# Covering a greasy patch with a charged rim

The site on this Streptomyces HEAT repeat domain-containing protein posed a familiar chemical problem. Its helices presented leucines, valines and a phenylalanine, bordered by lysines and acidic residues. A partner had to shield the oily part from water without stranding the charges beside it.

The target sequence: MTARGEDILAYLESAITAREEAALGTLDRVARAAMRKGDQPPKWTSVPGTGEIRDADETATLRVKFAWADEIRHIVANDPASVLRRCAADRKLIEVLTSILKNGDKLERSVARFSLKLLAEGYGWTEGER

The starting design, a 69-residue minibinder: SDDDDERQARFRAELEALLARLKREFPQATDAELEELRRAVTGEPSDGTDSERILEILYQTFASRLRAQ

The predicted pose of the binder on its target:
């Protein structure tokens, strides 16, 4: 593990944690109780003809009062449940990549380093003089 | 050796196929980004190298970044 690799991993841990905390912060008591049982938070869904986005469960809690169609598509694709699933998948990928960095050959390690960099860039990491 | 050369050539052909696939599936991917990926993959495969797994990891991480944009 190089010093650069340690910096990228620290960045990823901080960035993923921030996304998870933001997503969890949108949840009410009912949704948090459901998560303790292993359920996922409710999806966000559009309400046709209104520009509204609401919880897809029985509460239908208003999440966005109005957004344009493209904004709705973007917001719904990135609702708290989607973010948490993505973060969990990325944490599992980081575990695999870290194992390759420890146990892989030169070629495998080069792929793992580049993959970590790509993942970090997706979370906003920038290299040096960028 | 001849076996090492063939293994390297096969790996490089698979990498080029992966780059072509990424360009086809993600038209927003720039030639510069694909060249950066090509340059970043260094070293030579050995008998123990799991090329299929490594290339799949590359595909998934690159695709994931492009979807996030």
């Amino acid at each position: 593990m190089t010093a650069r690799g340690e910096d990228i991993l620290a960045y990823l841990e901080s960035a993923i944690t921030a996304r998870e905390e933001a997503a969890l912060g949108t949840l009410d008591r009912v949704a948090r109780a459901a998560m303790r049982k292993g359920d996922q938070p409710p999806k966000w869904t559009s309400v046709p003809g209104t520009g509204e986005i609401r919880d897809a469960d029985e509460t239908a809690t208003l999440r966005v009062k109005f957004a344009w169609a493209d904004e709705i598509r973007h917001i719904v694709a990135n609702d708290p449940a989607s973010v948490l699933r993505r973060c969990a998948a990325d944490r599992k990928l980081i575990e695999v990549l870290t194992s390759i960095l420890k146990n892989g050959d030169k070629l495998e390690r080069s792929v793992a380093r580049f993959s970590l960099k790509l993942l970090a860039e997706g979370y906003g990491w920038t290299e040096g003089e960028r | 050796s001849d076996d090492d050369d063939e293994r390297q050539a096969r790996f490089r052909a698979e990498l080029e196929a992966l780059l072509a696939r990424l360009k086809r599936e993600f038209p927003q991917a720039t030639d510069a980004e694909l060249e950066e990926l090509r340059r970043a993959v260094t070293g030579e495969p050995s008998d123990g190298t799991d090329s299929e797994r490594i290339l799949e990891i590359l595909y998934q991480t690159f695709a994931s970044r492009l979807r996030a944009q």

Every structure and binding outcome here came from computation, not experiment. Each trial was compared with the baseline, the best design up to that point. Swapped residues always belong to the binder.

## Trial 1: Leu58

With lysine in place of Leu58, the design was expected to be a much weaker binder. The leucine, in helix 3, had rested against the target's Val111 and Phe114, and the variant had no reliable pose. Burying a charge among those nonpolar groups was probably too costly.

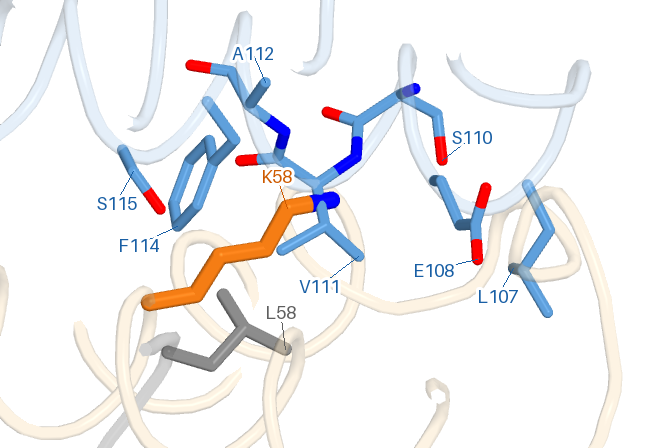
Lysine at 58 near the target's Val111 and Phe114, overlaid on the baseline pose, with the old side chain gray, the new one orange and target residues blue. Dashes in these pictures mark polar contacts in a single prediction; the discussion ignores those that don't recur across predictions.

## Trial 2: Pro45

Valine in place of Pro45 left predicted binding about the same. This loop position largely let go of the target's Leu107, while the binder's Val41 picked it up, perhaps compensating. The baseline kept its proline.

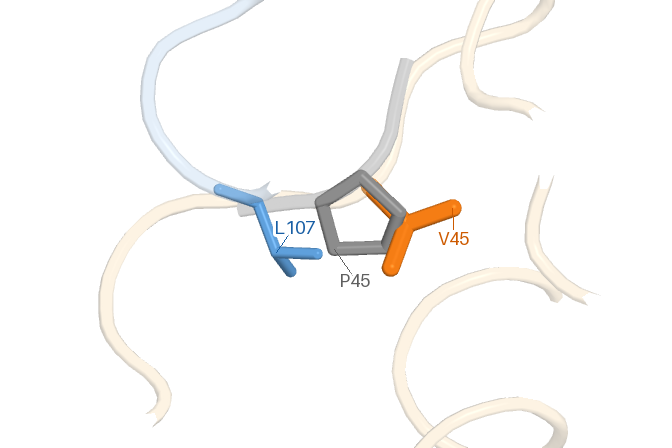
Valine replacing Pro45 beside the target's Leu107.

## Trial 3: Ile57

Threonine in place of Ile57 gave what was expected to be a far weaker binder. The isoleucine, in helix 3, had only grazed the target's Val96, Leu97, Ile100 and Ser115. Threonine lost the Val96 contact, and the binder's Thr61 lost its hydrogen bond to Ser115. A hydroxyl may suit these oily surroundings poorly, though such light contacts hardly explained so large a drop.

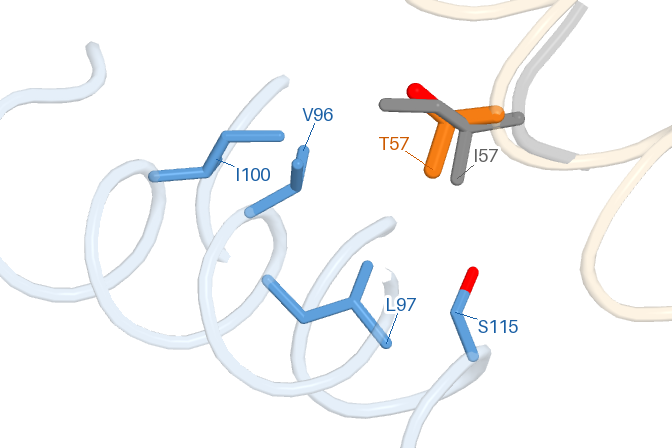
Threonine replacing Ile57 near the target's Val96, Leu97, Ile100 and Ser115.

## Trial 4: Phe11

A design with leucine in place of Phe11 was expected to bind much more weakly. The ring had reached from helix 1 to the target's Leu107, and leucine made no lasting contact. Although the binder's Glu44 settled against Leu107, its loop neighbors Val41, Thr42 and Pro45 lost their holds on Val111, Ser110 and Leu107. The ring may therefore have braced the loop too.

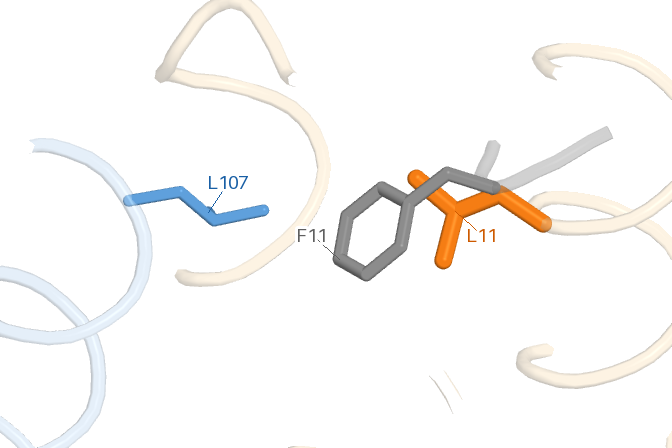
Leucine replacing Phe11, with the target's Leu107.

## Trial 5: Thr42, Pro45, Thr49 and Ile54

This trial put isoleucine in place of both Thr42 and Pro45, aspartate in place of Thr49 and valine in place of Ile54. A much weaker binder was expected, and no dependable pose emerged. Thr49 had hydrogen-bonded to the target's Asp105 and touched Glu108, so aspartate risked repulsion. Valine also shortened a side chain that had met Val111. No swap could be blamed individually.

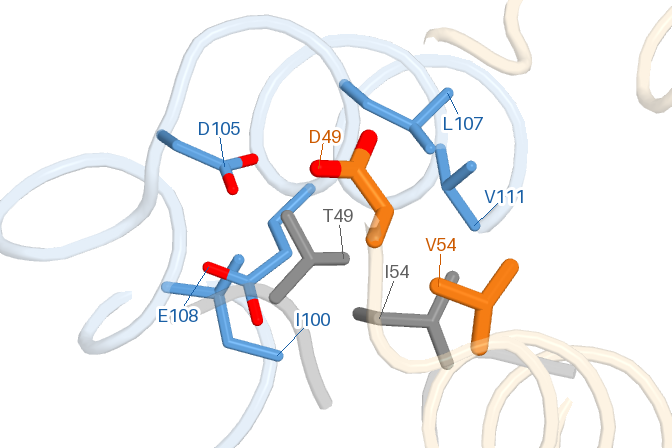
Valine at 54 and aspartate at 49 near the target's Asp105, Glu108 and Val111.

## Trial 6: Glu14, Glu16, Glu44 and Pro45

Glutamine in place of Glu14, threonine in place of Glu16, phenylalanine in place of Glu44 and valine in place of Pro45 together made for a far weaker predicted binder. Positions 14 and 16 stayed clear of the target. The new ring lay across the target's Leu107, Ser110, Val111 and Phe114, but the pose shifted. Despite gains along helix 3, the binder's Phe11 left Leu107, and its Glu36 lost both Phe114 and a salt bridge to Lys117.

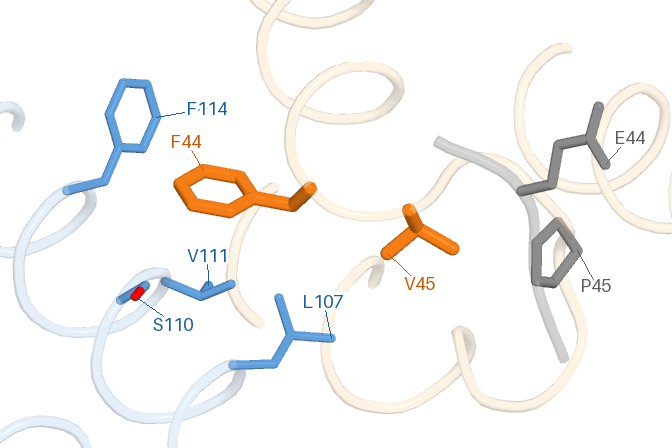
Phenylalanine at 44 and valine at 45 by the target's Leu107, Val111 and Phe114, with the old binder overlaid on the new pose.

## Trial 7: Ala9

With glutamate in place of Ala9, the design was expected to bind about as well as the baseline. Neither residue made steady target contact from this spot in helix 1, and the swap was not kept.

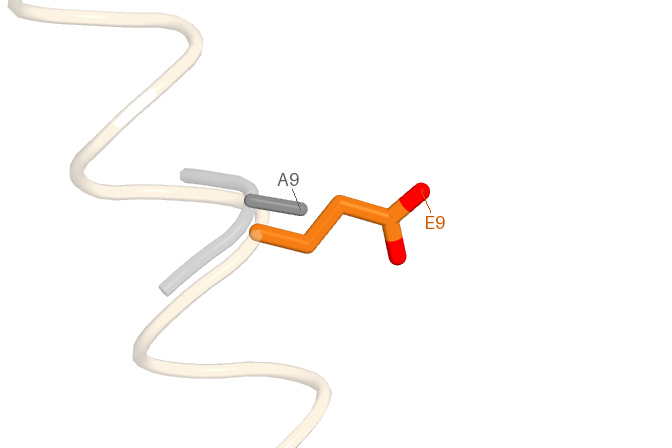
Glutamate replacing Ala9, with no target residue close enough to draw.

## Trial 8: Glu36, Leu37, Thr42 and Arg65

The swaps were threonine in place of Glu36, lysine in place of Leu37, alanine in place of Thr42 and glutamate in place of Arg65. The result was expected to be a much weaker binder, with no trustworthy pose. Glu36 and Arg65 had formed salt bridges with the target's Lys117 and Glu121, and Leu37 had leaned on Phe114. Removing both pairs while adding charge beside the ring plausibly compounded the damage.

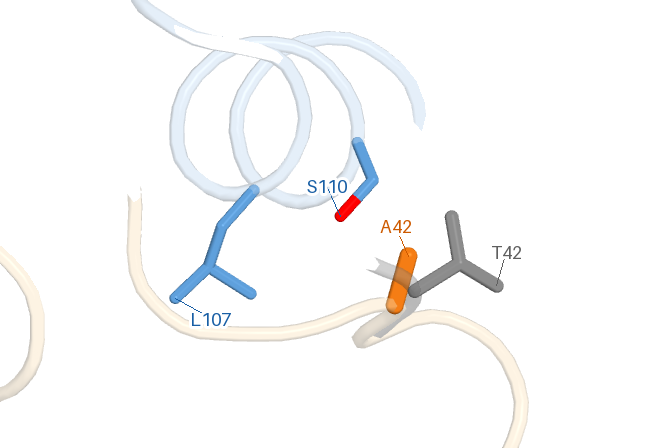
Alanine at 42 near the target's Leu107 and Ser110, overlaid on the baseline pose.

## Trial 9: Glu44

Tryptophan in place of Glu44 was expected to yield a far weaker binder. Glutamate had only brushed the target's Leu107, whereas tryptophan covered Leu107, Val111 and Phe114. However, the binder's Phe11 and Val41 lost their packing, and Thr42 lost its backbone hydrogen bond to Ser110. As in trial 6, a large ring here seemed to displace established contacts.

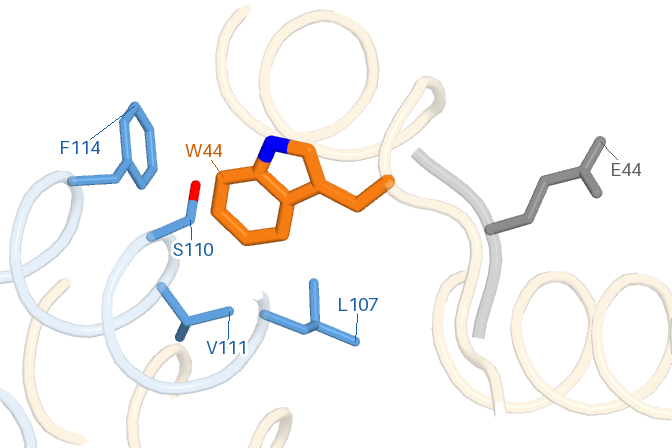
Tryptophan at 44 by the target's Leu107, Val111 and Phe114, with the old binder overlaid on the new pose.

## Trial 10: Leu37

A weaker binder was expected with phenylalanine in place of Leu37. From helix 2, the ring kept leucine's contact with the target's Phe114 and added Leu118. The contacts did not explain the decline, though the stiffer, bulkier group may have fitted less comfortably.

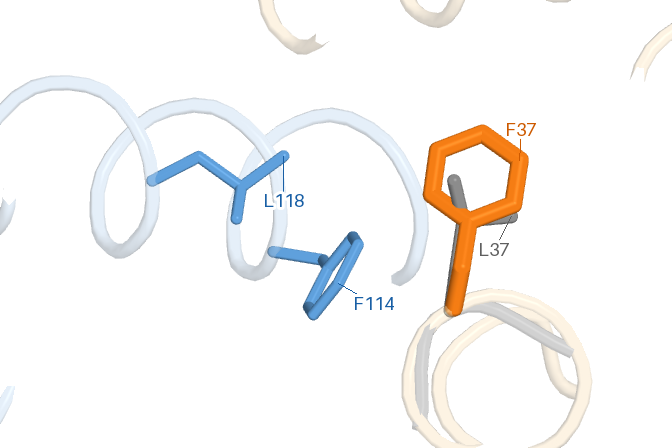
Phenylalanine replacing Leu37 beside the target's Phe114 and Leu118.

## Trial 11: Thr61

With alanine in place of Thr61, the design was expected to be a stronger binder, and it became the baseline. Threonine had touched the target's Leu93 and hydrogen-bonded to Ser115, while alanine nestled against Ser115 and Leu118. Farther along helix 3, Arg65 and Ala68 gained packing on the target's Glu121 and Gly122, and the binder's Glu36 no longer sat near the like-charged Glu121. The smaller residue may have let the helix seat better, outweighing lost contacts that included ones to Ile100 and Glu108.

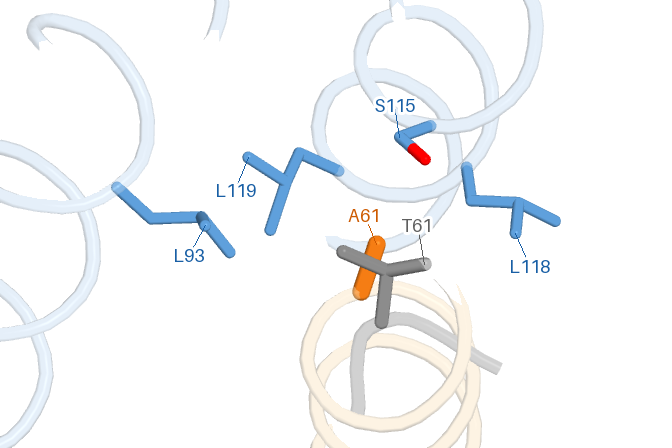
Alanine replacing Thr61 near the target's Leu93, Ser115 and Leu118.

## Trial 12: Arg12, Glu44, Thr49 and Leu66

This variant carried asparagine in place of Arg12, proline in place of Glu44, leucine in place of Thr49 and methionine in place of Leu66. It was expected to be a stronger binder, and all four swaps entered the baseline. Positions 12 and 66 had no steady target contact, and proline merely skimmed the target's Leu107. Leu49 gave up a hydrogen bond to Asp105 but lay against Leu107 and Glu108. The binder's Ser46 took over that bond and Val41 gained Leu107, although Ile54 left Ile100. Better cover of Leu107 may have helped, but no swap was tested alone.

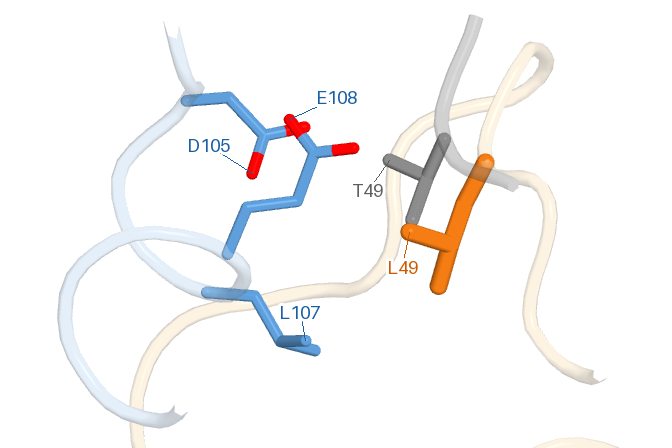
Leucine replacing Thr49 among the target's Asp105, Leu107 and Glu108.

## Trial 13: Ala40, Pro44, Gln60 and Ala61

Tyrosine in place of Ala40, isoleucine in place of Pro44, phenylalanine in place of Gln60 and asparagine in place of Ala61 produced a much weaker expected binder. No convincing pose was found. All four swaps added bulk, two where alanines had sat against the target's Phe114, Ser115 and Leu118, so crowding was a plausible cause.

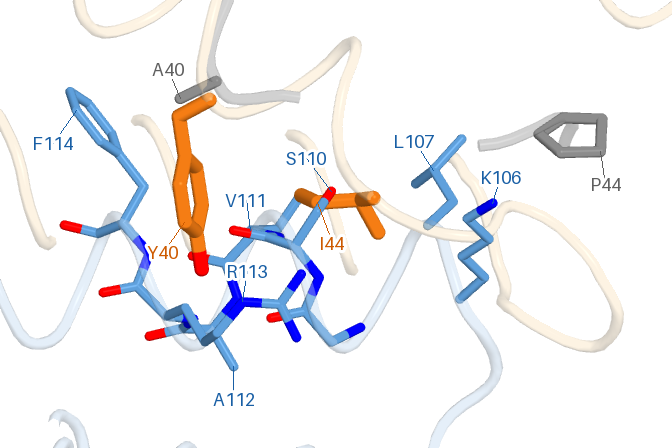
Tyrosine at 40 and isoleucine at 44 near the target's Leu107, Ser110 and Phe114, overlaid on the baseline pose.

## Trial 14: Phe11, Thr42, Gly43 and Arg65

With isoleucine in place of Phe11, leucine in place of Thr42, tyrosine in place of Gly43 and tryptophan in place of Arg65, predicted binding was far weaker. The pose was too uncertain to read. The swaps removed the ring on the target's Leu107 and the charge paired with Glu121, and they enlarged the loop near Ser110. Any of these could have contributed.

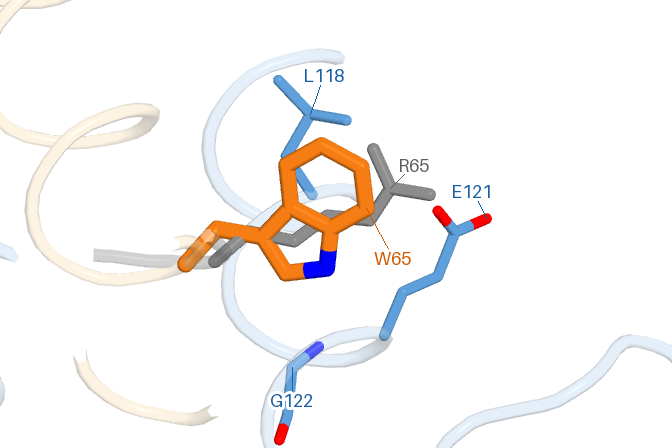
Tryptophan replacing Arg65 near the target's Leu118, Glu121 and Gly122.

## Trial 15: Ala40

Glycine in place of Ala40 was expected to make neither a stronger nor a weaker binder. Contact with the target's Phe114 faded and the binder's Glu36 lost its salt bridge to Lys117, while Arg65 gained Gly122. Neither the methyl group nor that bridge seemed essential, but the baseline retained alanine.

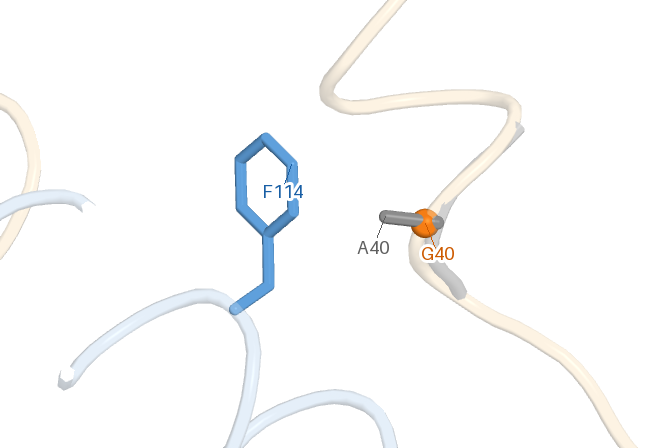
Glycine replacing Ala40 beside the target's Phe114.

## Trial 16: Glu36, Ala40, Arg53 and Ala68

The design with leucine in place of both Glu36 and Arg53, isoleucine in place of Ala40 and glutamine in place of Ala68 was expected to be a much weaker binder. Positions 36 and 40 still met the target's Phe114, without the Lys117 salt bridge, and Gln68 hydrogen-bonded to its Arg19 and Tyr123. Yet the binder's Phe11 and Val41 came off Leu107, and Thr42 lost its bond to Ser110. New contacts elsewhere in the loop apparently could not compensate.

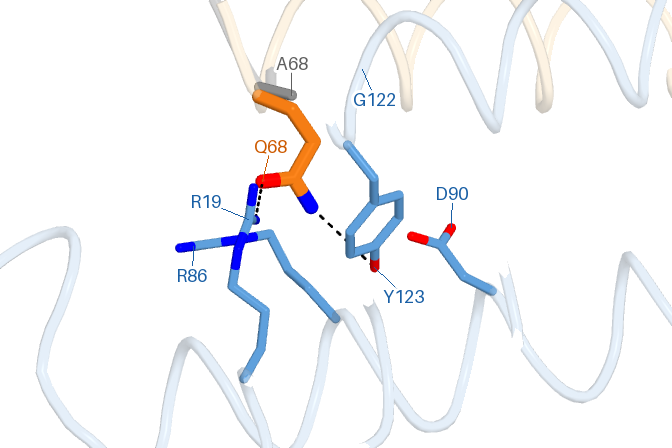
Glutamine replacing Ala68 near the target's Arg19, Gly122 and Tyr123.

## Trial 17: Phe11, Ala40, Ile57 and Arg65

Leucine in place of each of Phe11, Ala40 and Arg65, with valine in place of Ile57, was expected to give a far weaker binder. It had no credible pose. The Phe11 swap had already been costly alone. This variant also shortened the side chain on the target's Val96, added bulk by Phe114 and removed the charge facing Glu121.

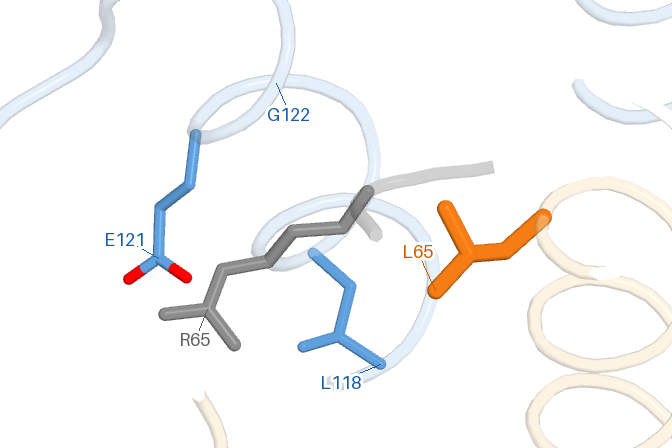
Leucine at 65 near the target's Leu118, Glu121 and Gly122, overlaid on the baseline pose.

## The final design

The best design came from trial 12 and carried Asn12, Pro44, Leu49, Ala61 and Met66. It had a confidently modelled interface and was expected to be a much stronger binder than the starting design.

Its sequence: SDDDDERQARFNAELEALLARLKREFPQATDAELEELRRAVTGPPSDGLDSERILEILYQAFASRMRAQ

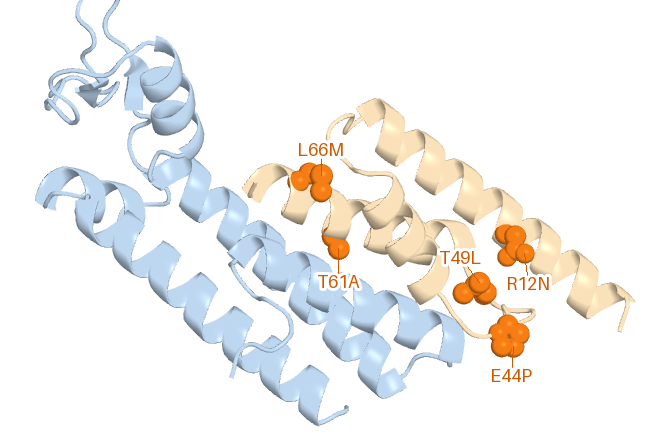
The final complex, with the target pale blue, the binder pale orange and side chains that differ from the start as orange spheres.

## What this target wants

The predictions favored nonpolar cover for the target's Leu107, Val111, Phe114 and Leu118. Single swaps supported the binder's aromatic Phe11, aliphatic Leu37, Ile57 and Leu58, and small Ala61. Val41, Leu49, Ile54 and Phe62 completed that cover, though their individual worth was untested.

At the rim, the favored design bonded Thr42's backbone to the target's Ser110, Ser46 to Asp105 and Ser64 to Asp90. It also paired Arg65 with Glu121 and Glu36 with Lys117, the latter seemingly dispensable.

The predictions argued against charge at binder position 58, a polar group at 57 and large rings at 37 or 44. Bulk at 40 looked risky too, though it was only tried alongside other swaps. New contacts were a poor trade whenever Phe11 and the loop lost their hold around the target's Leu107 and Ser110.